The starting design is a 116-residue nanobody directed at a helix-turn-helix domain-containing protein from Lactobacillus. Every structure here is computed, and every effect comes from comparing predicted interfaces, so none of it has been measured.

Target sequence: MPIEERLEKTQKEIESEIRIAMLEKDTTQSQLAEDLNLSKNVVSEAVRGYNTPRAKKARKKIRRWLGMEESNE

Starting nanobody: QVQLVESGGGLVQPGGRLRLSCAASGFTFSGYVLQWYRQSPGTERELVAAINKTGTRTDYGDSVKGRFTISRDNAKTTVYLEMNSLKPEDTATYYCSAYRFGRPYWGRGTQVTVSS

Here is the predicted structure of the unmutated complex.
Amino acid sequence: MPIEERLEKTQKEIESEIRIAMLEKDTTQSQLAEDLNLSKNVVSEAVRGYNTPRAKKARKKIRRWLGMEESNE
Amino acid sequence: QVQLVESGGGLVQPGGRLRLSCAASGFTFSGYVLQWYRQSPGTERELVAAINKTGTRTDYGDSVKGRFTISRDNAKTTVYLEMNSLKPEDTATYYCSAYRFGRPYWGRGTQVTVSS
């Protein structure tokens, strides 16, 4: 069993969570790119759960925008 | 108290069809995104289908596109999954889920088994 405080989510899990939150906010990847001043490619990478530094950085902005922050307790 | 109760699972032959229902209570159903997930033993739970509050947008897992259809009836507080052209790979426990404000609620699941 991993000892890490947080389990890393799979790319599939990351993508599913974001796509559901996008449905809640009734938004699209194109609209997110526009609202957050990100390229469409970077938004796609972030939504698909890519682990590159730029995808991770964009995903934090997207998750915050969608109300998905881990600190939403 | 929030409740999500799935029904309609069963045993079906390959190529068959089933319709799952999920009756919801204890929350304002029309304010939630509804989803179906599935999980087989030894695998992680995967998203099958999702539908927005008004039913105007849907999303599907790649393996079920064109075969499954999610729908909702807000007056009956029920979400459905129409499953056509079923395959052995679709065998799983299917869970209903409701999402709003970053918080999911889960049903207890219904079993679907596709076997010759």

Residues are numbered sequentially along each chain, with no antibody numbering scheme. The nanobody lies against a target helix that exposes two hydrophobic side chains, Ile20 and Leu23. Binder Val33 in CDR1 touches both, as well as target Glu24, while binder Gln35 and the framework residues Tyr37 and Leu47 gather around Ile20. From CDR3, Tyr99 covers target Ile20, Ala21 and Glu24, and the backbone of Phe101 hydrogen-bonds to Glu24.

Polar contacts border this patch. Binder Asn52 in CDR2 rests on target Leu23 and hydrogen-bonds to target Asp26. Salt bridges join binder Arg57, Asp59 and Glu46 to target Asp26, Arg19 and Lys12, respectively. Each design below is made from, and compared with, the best one so far, called the parent.

Predicted affinity after V33I/A50Y/N52T is greatly reduced. The model cannot place this design reliably, so its contacts are unknown. All three positions face target Leu23 in the parent, and the larger side chains at 33 and 50 may crowd it.

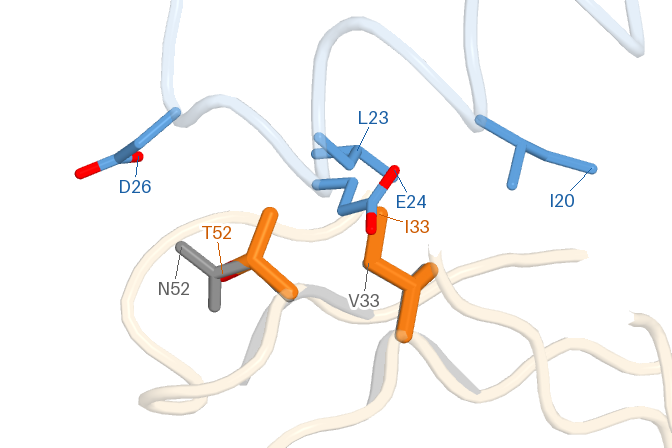
V33I and N52T laid onto the parent's pose near target Ile20, Leu23, Glu24 and Asp26, with old side chains gray, new ones orange and target residues blue. Dashes in these pictures mark polar contacts in a single prediction; the description keeps to bonds found in a majority of the models.

When A50I/Y99D/F101L is introduced into the parent, predicted binding is much weaker. Again no dependable pose emerges. Aspartate at binder position 99 would replace a ring with a negative charge beside target Glu24, a plausible liability, though the other two mutations may contribute.

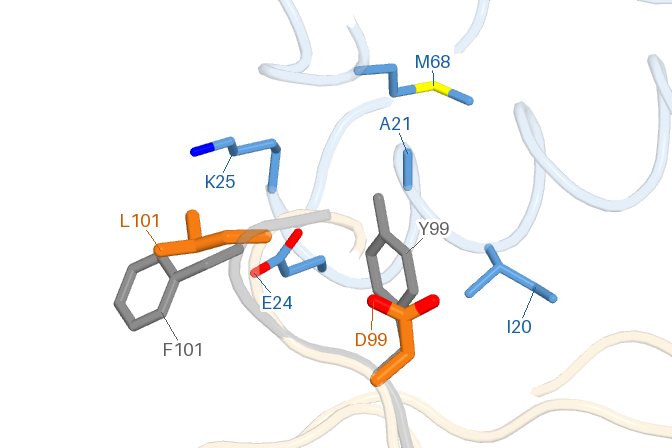
Y99D and F101L overlaid on the parent's pose, by target Ile20, Ala21 and Glu24.

With V33I/R57S/G102I, the binder is expected to bind far less tightly. Its placement is uncertain. Serine cannot reproduce the salt bridge from binder Arg57 to target Asp26, and the isoleucines add bulk at positions already next to the target, but these effects cannot be separated.

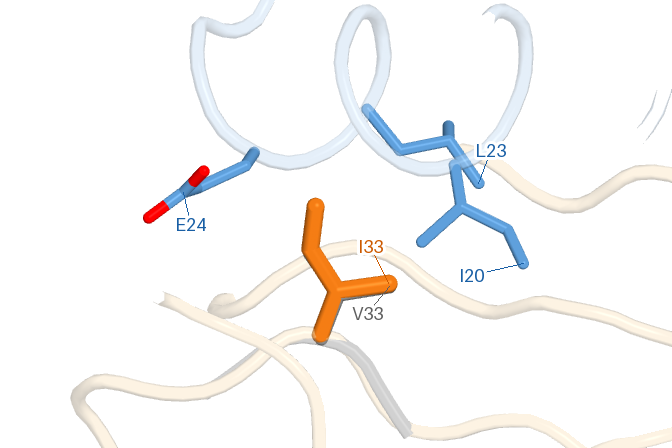
V33I superimposed on the parent's pose, with target Ile20, Leu23 and Glu24.

In this binder, V33L/Q35I/I51Y reduces predicted binding. The pose shifts, and binder Leu33 keeps only Leu23 of valine's target partners. Binder Ile35 still reaches target Ile20, while Tyr51 finds no lasting contact. Binder Tyr37 and Tyr99 both leave Ile20, which probably costs more than new framework contacts near target Lys12 and Ser16 repay.

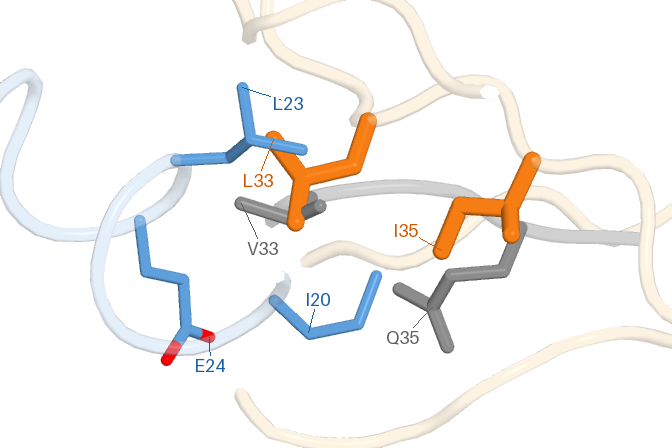
V33L and Q35I beside target Ile20, Leu23 and Glu24.

With R100E/F101I in place, the binder is predicted to underperform the parent. Neither new CDR3 residue holds a contact, and the backbone hydrogen bond from position 101 to target Glu24 disappears. Binder Lys53 pairs with Glu24 instead, apparently without making up the loss.

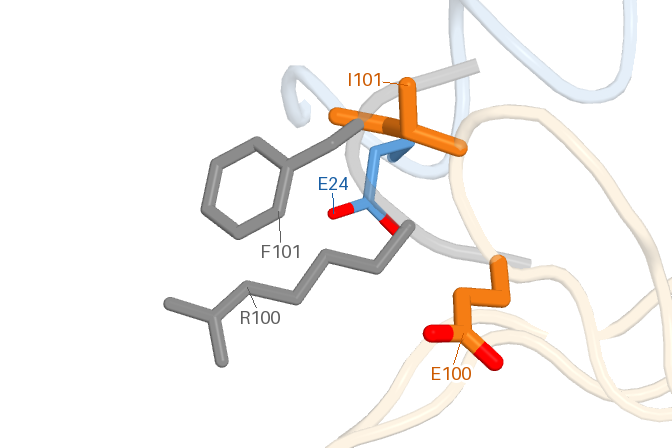
F101I and R100E with target Glu24.

Modelled affinity after D59E/Y99W/F101T is reduced. Binder Glu59 keeps the salt bridge to target Arg19 and also reaches Leu23, and Trp99 covers the same residues as tyrosine. However, binder Thr101 only grazes target Glu24, Tyr37 leaves target Ile20, and the Tyr60 backbone releases target Arg19. Conservative mutations can keep their own contacts while others nearby are lost.

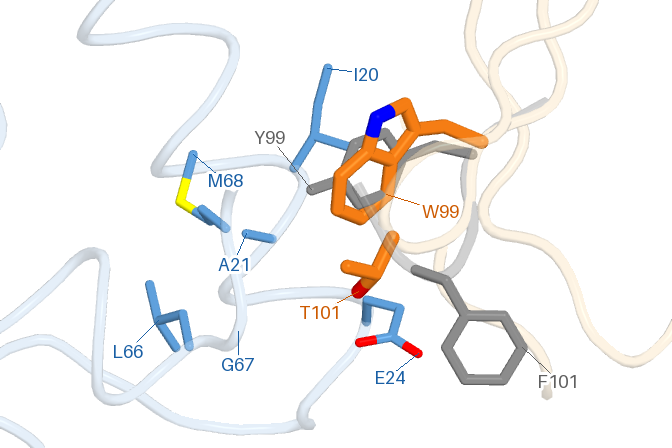
Y99W and F101T near target Ile20, Ala21, Glu24 and Gly67.

Introducing R100G/F101L into the parent weakens predicted binding. Once more CDR3 gives up its backbone hydrogen bond to target Glu24, and binder Lys53 takes over as the partner. A backbone bond needs no particular side chain, so its loss suggests that these mutations alter how the loop sits.

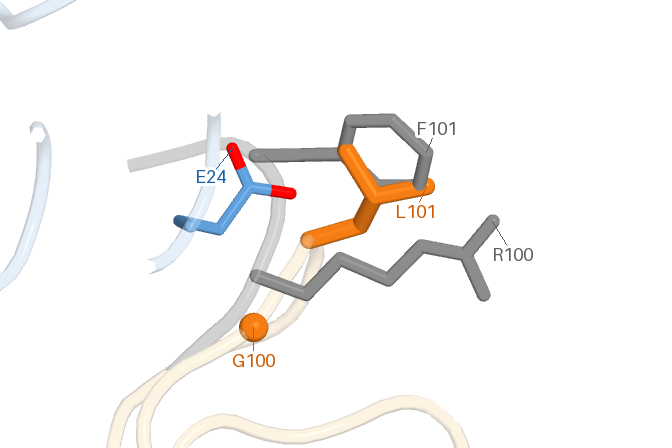
F101L and R100G with target Glu24.

With V33M/I51V/F101R, the binder is expected to bind much less tightly. No trustworthy pose is available to explain why. Methionine is longer and more flexible than binder Val33 and may fit poorly against target Ile20 and Leu23, but it is not tested alone.

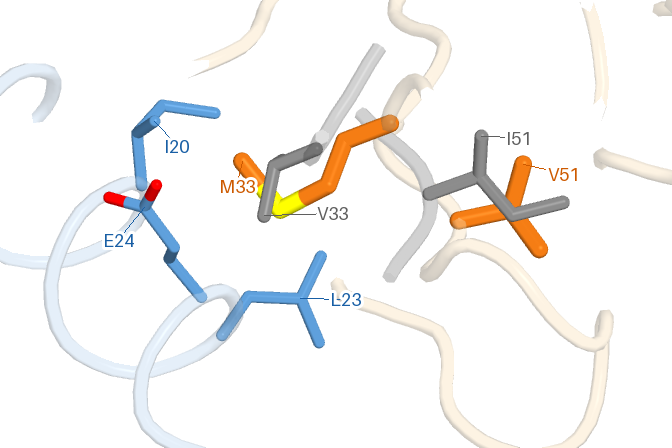
V33M and I51V beside target Ile20, Leu23 and Glu24.

N52F/R57N/Y99H sharply reduces this binder's predicted binding. The model settles on no clear arrangement. The mutations replace both binder partners of target Asp26, one with a ring that cannot donate a hydrogen bond, and also put a smaller, more polar ring at the position covering target Ile20.

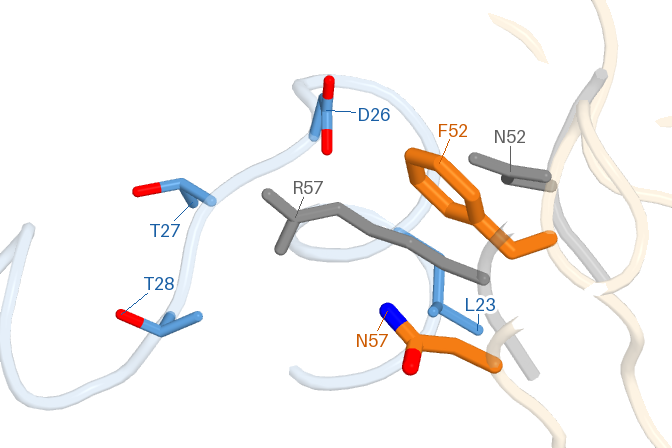
N52F and R57N near target Leu23, Asp26, Thr27 and Thr28.

With N52S/G102F in place, the binder is predicted to fall short of the parent. Binder Phe102 gains contact with Gly67 and Met68 in a target loop. Meanwhile, the shorter Ser52 loses the hydrogen bond to target Asp26 and only brushes Leu23, and binder Tyr37 leaves target Ile20. The gain at the edge seems not to cover the losses nearer the center.

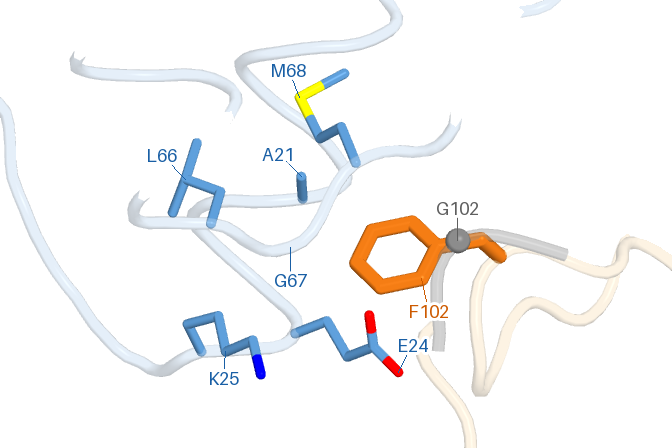
G102F among target Glu24, Lys25, Gly67 and Met68.

Predicted affinity after Y99S/R100N is improved. Binder Ser99 gives up the ring's broad coverage but hydrogen-bonds to target Glu24, and Phe101 now lies against target Glu24 and Lys25. Binder Asn100, like the arginine before it, makes only a glancing contact. A closer hold on Glu24 may outweigh losing the binder's Tyr37 and Tyr60 contacts. This design becomes the parent.

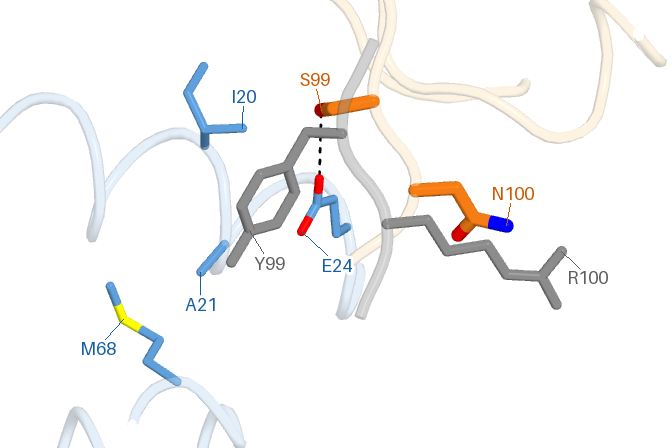
Y99S and R100N near target Ile20, Ala21 and Glu24.

When N100R/F101S/P104F is introduced into this new parent, predicted binding improves. Binder Pro104 has no lasting contact, whereas Phe104 reaches target Ile20, adding hydrophobic cover where the tyrosine was removed. Binder Ser101 keeps the backbone bond to target Glu24, and the restored Arg100 stays marginal. The Ser99 hydrogen bond and Arg57 salt bridge are lost, so the new ring is a likely, though unisolated, source of the gain. All three mutations carry forward.

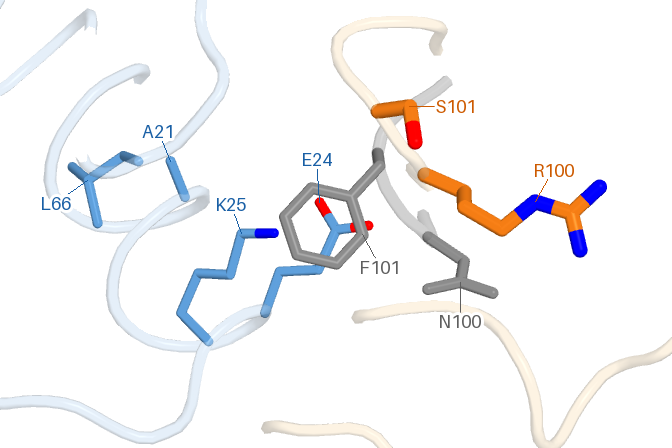
F101S and N100R beside target Ala21, Glu24 and Lys25.

With G31N/T54R/S99Y, the binder is expected to bind more tightly. Serine at binder position 99 only skims target Ile20 in the parent, while the returning tyrosine spans Ile20, Ala21 and Glu24. The pose shifts, binder Tyr37 regains Ile20, and Arg57 hydrogen-bonds to the backbone of target Asp26 and Thr27. Binder Asn31 and Arg54 make no steady contact, which points toward the tyrosine without excluding indirect effects. This design is now the parent.

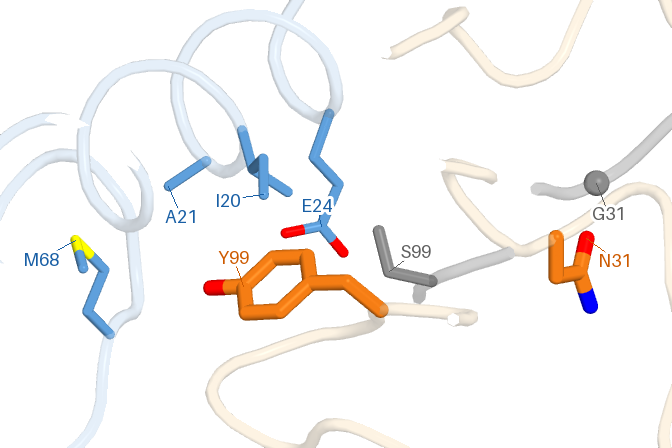
S99Y and G31N, with target Ile20, Ala21, Glu24 and Met68.

In this binder, N52G/S101F/G102F greatly reduces predicted binding. Binder Gly52 has no side chain to hold target Leu23 or Asp26. Phe101 keeps the backbone bond to target Glu24 but lacks the additional hydrogen bond that serine makes in the parent. Binder Phe102 meets target Met68 and Glu69, and Arg54 and Arg57 pair with target Asp26, yet these gains appear insufficient.

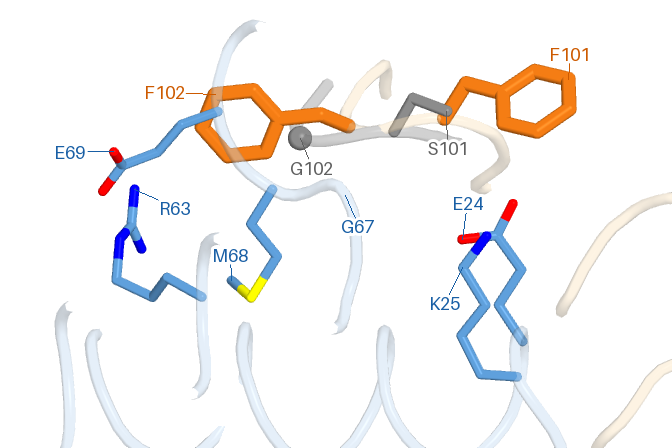
G102F and S101F near target Glu24, Lys25, Met68 and Glu69.

With V33A/S101D in place, the binder is predicted to underperform the parent by a wide margin. Binder Ala33 seems too small to fill valine's place against target Ile20 and Leu23. Asp101 loses serine's hydrogen bonds to target Glu24, possibly through repulsion between the acids. The pose moves, and binder Tyr37, Glu44 and Leu47 each lose a contact.

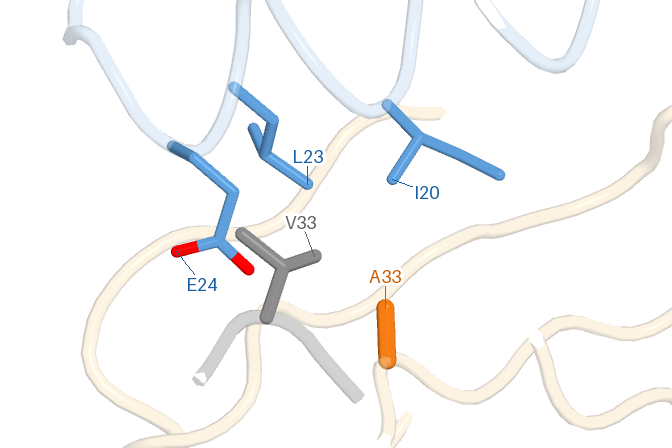
V33A facing target Ile20, Leu23 and Glu24.

Computed affinity after T58V/D59E/Y99L is greatly reduced. Binder Val58 remains peripheral and Glu59 preserves the bridge to target Arg19, but Leu99 retains only Ile20 of tyrosine's target partners. In the shifted pose, binder Val33 and Tyr37 also come off Ile20. New salt bridges to target Lys9 and Asp26 do not appear to compensate for the thinner hydrophobic cover.

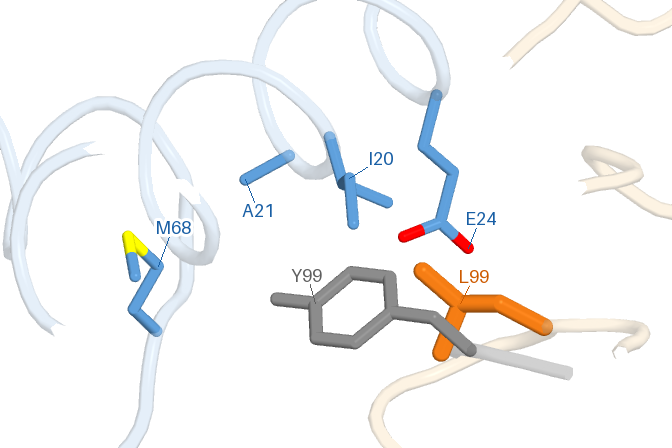
Y99L beside target Ile20, Ala21 and Glu24.

When N52G/Y99S/G102V is introduced into the parent, binding is predicted to weaken markedly. Binder Gly52 again gives up target Asp26, and Val102 reaches target Met68 at the rim. This time Ser99 makes no hydrogen bond to target Glu24, and binder Ser101 loses one too. Y99S was part of an earlier improvement, so its effect probably depends on the mutations around it.

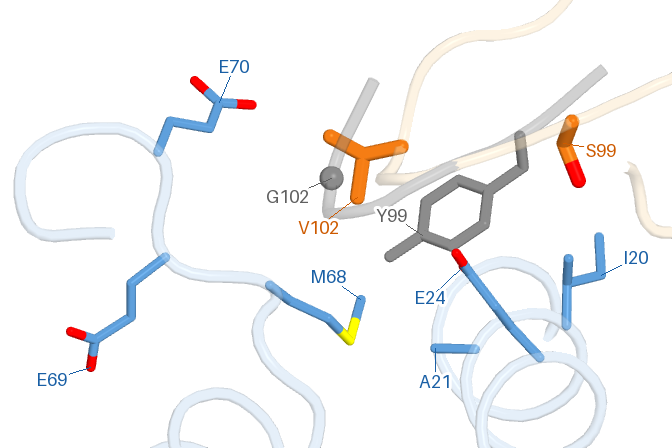
Y99S and G102V near target Ile20, Glu24, Met68 and Glu69.

With R54E/Y99P/G102S, the binder is expected to bind far less tightly. The model offers no reliable pose. Proline removes the ring at binder position 99 and constrains the CDR3 backbone, while Glu54 may bring negative charge near target Asp26. Both explanations are conjectural.

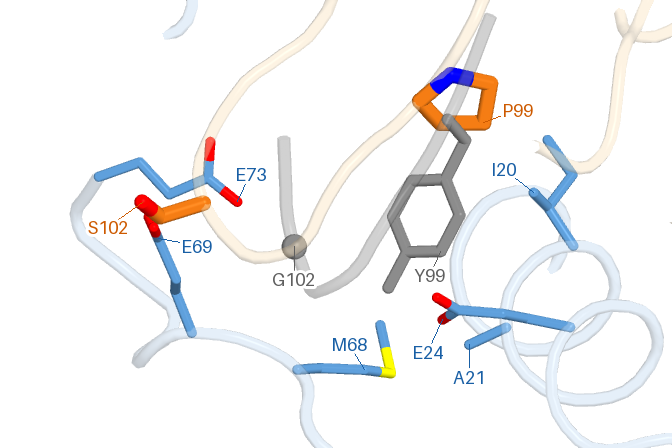
Y99P and G102S laid onto the parent's pose, near target Ile20, Glu24 and Met68.

Y99F/G102A/F104V strongly reduces this binder's predicted binding. Binder Phe99 still covers target Ile20 and Glu24 but no longer Ala21, and Ala102 makes no steady contact. Binder Val104 loses the hold that phenylalanine has on target Glu17 and Ile20. This fits a useful role for the ring at 104, although the missing hydroxyl at 99 or the loss of glycine at 102 could also matter.

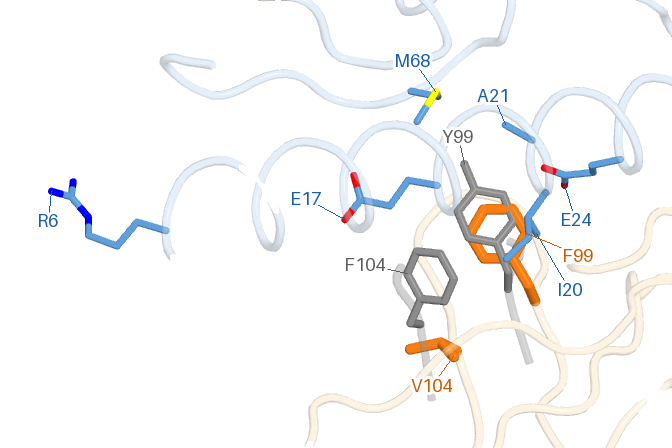
Y99F and F104V beside target Glu17, Ile20, Ala21 and Glu24.

The best design overall is the one produced by G31N/T54R/S99Y. With positions 99 and 100 back to their original residues, it differs from the start by G31N/T54R/F101S/P104F. Its interface is modelled with confidence, and it is predicted to bind far better than the starting nanobody.

Final nanobody: QVQLVESGGGLVQPGGRLRLSCAASGFTFSNYVLQWYRQSPGTERELVAAINKRGTRTDYGDSVKGRFTISRDNAKTTVYLEMNSLKPEDTATYYCSAYRSGRFYWGRGTQVTVSS

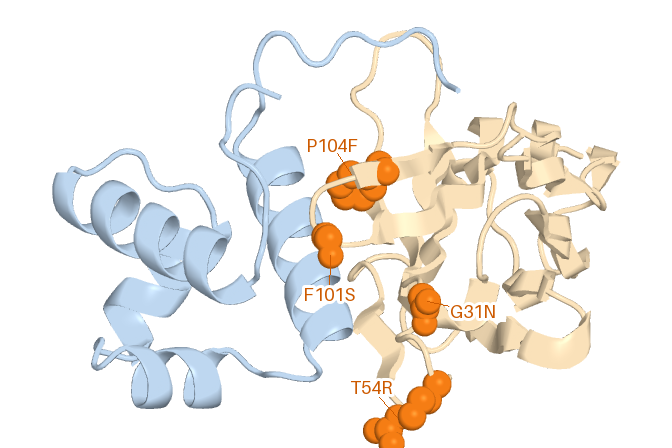
The whole final complex, with the target pale blue, the binder pale orange and the side chains that differ from the start as orange spheres.

The predictions favor a binder that surrounds target Ile20 and Leu23. That means a compact valine at binder position 33, support from Gln35, Tyr37 and Leu47, and aromatic rings at 99 and 104, where the best design has tyrosine and phenylalanine. Around this core, they favor hydrogen-bond donors facing the target's acids, with serine at 101 for Glu24 and Asn52 and Arg57 for the Asp26 region. The binder's own acids, Asp59 and Glu46, are suited to target Arg19 and Lys12.

The predictions argue against resizing binder Val33, replacing Asn52 or Gly102, and putting acidic side chains in CDR3 near target Glu24. Mutations always came in groups, so these preferences are inferred from recurring patterns. Extra salt bridges or contacts with the target's Met68 loop do not rescue designs that loosen their hold on Ile20, Leu23 and Glu24, so the predictions favor securing that helix face first.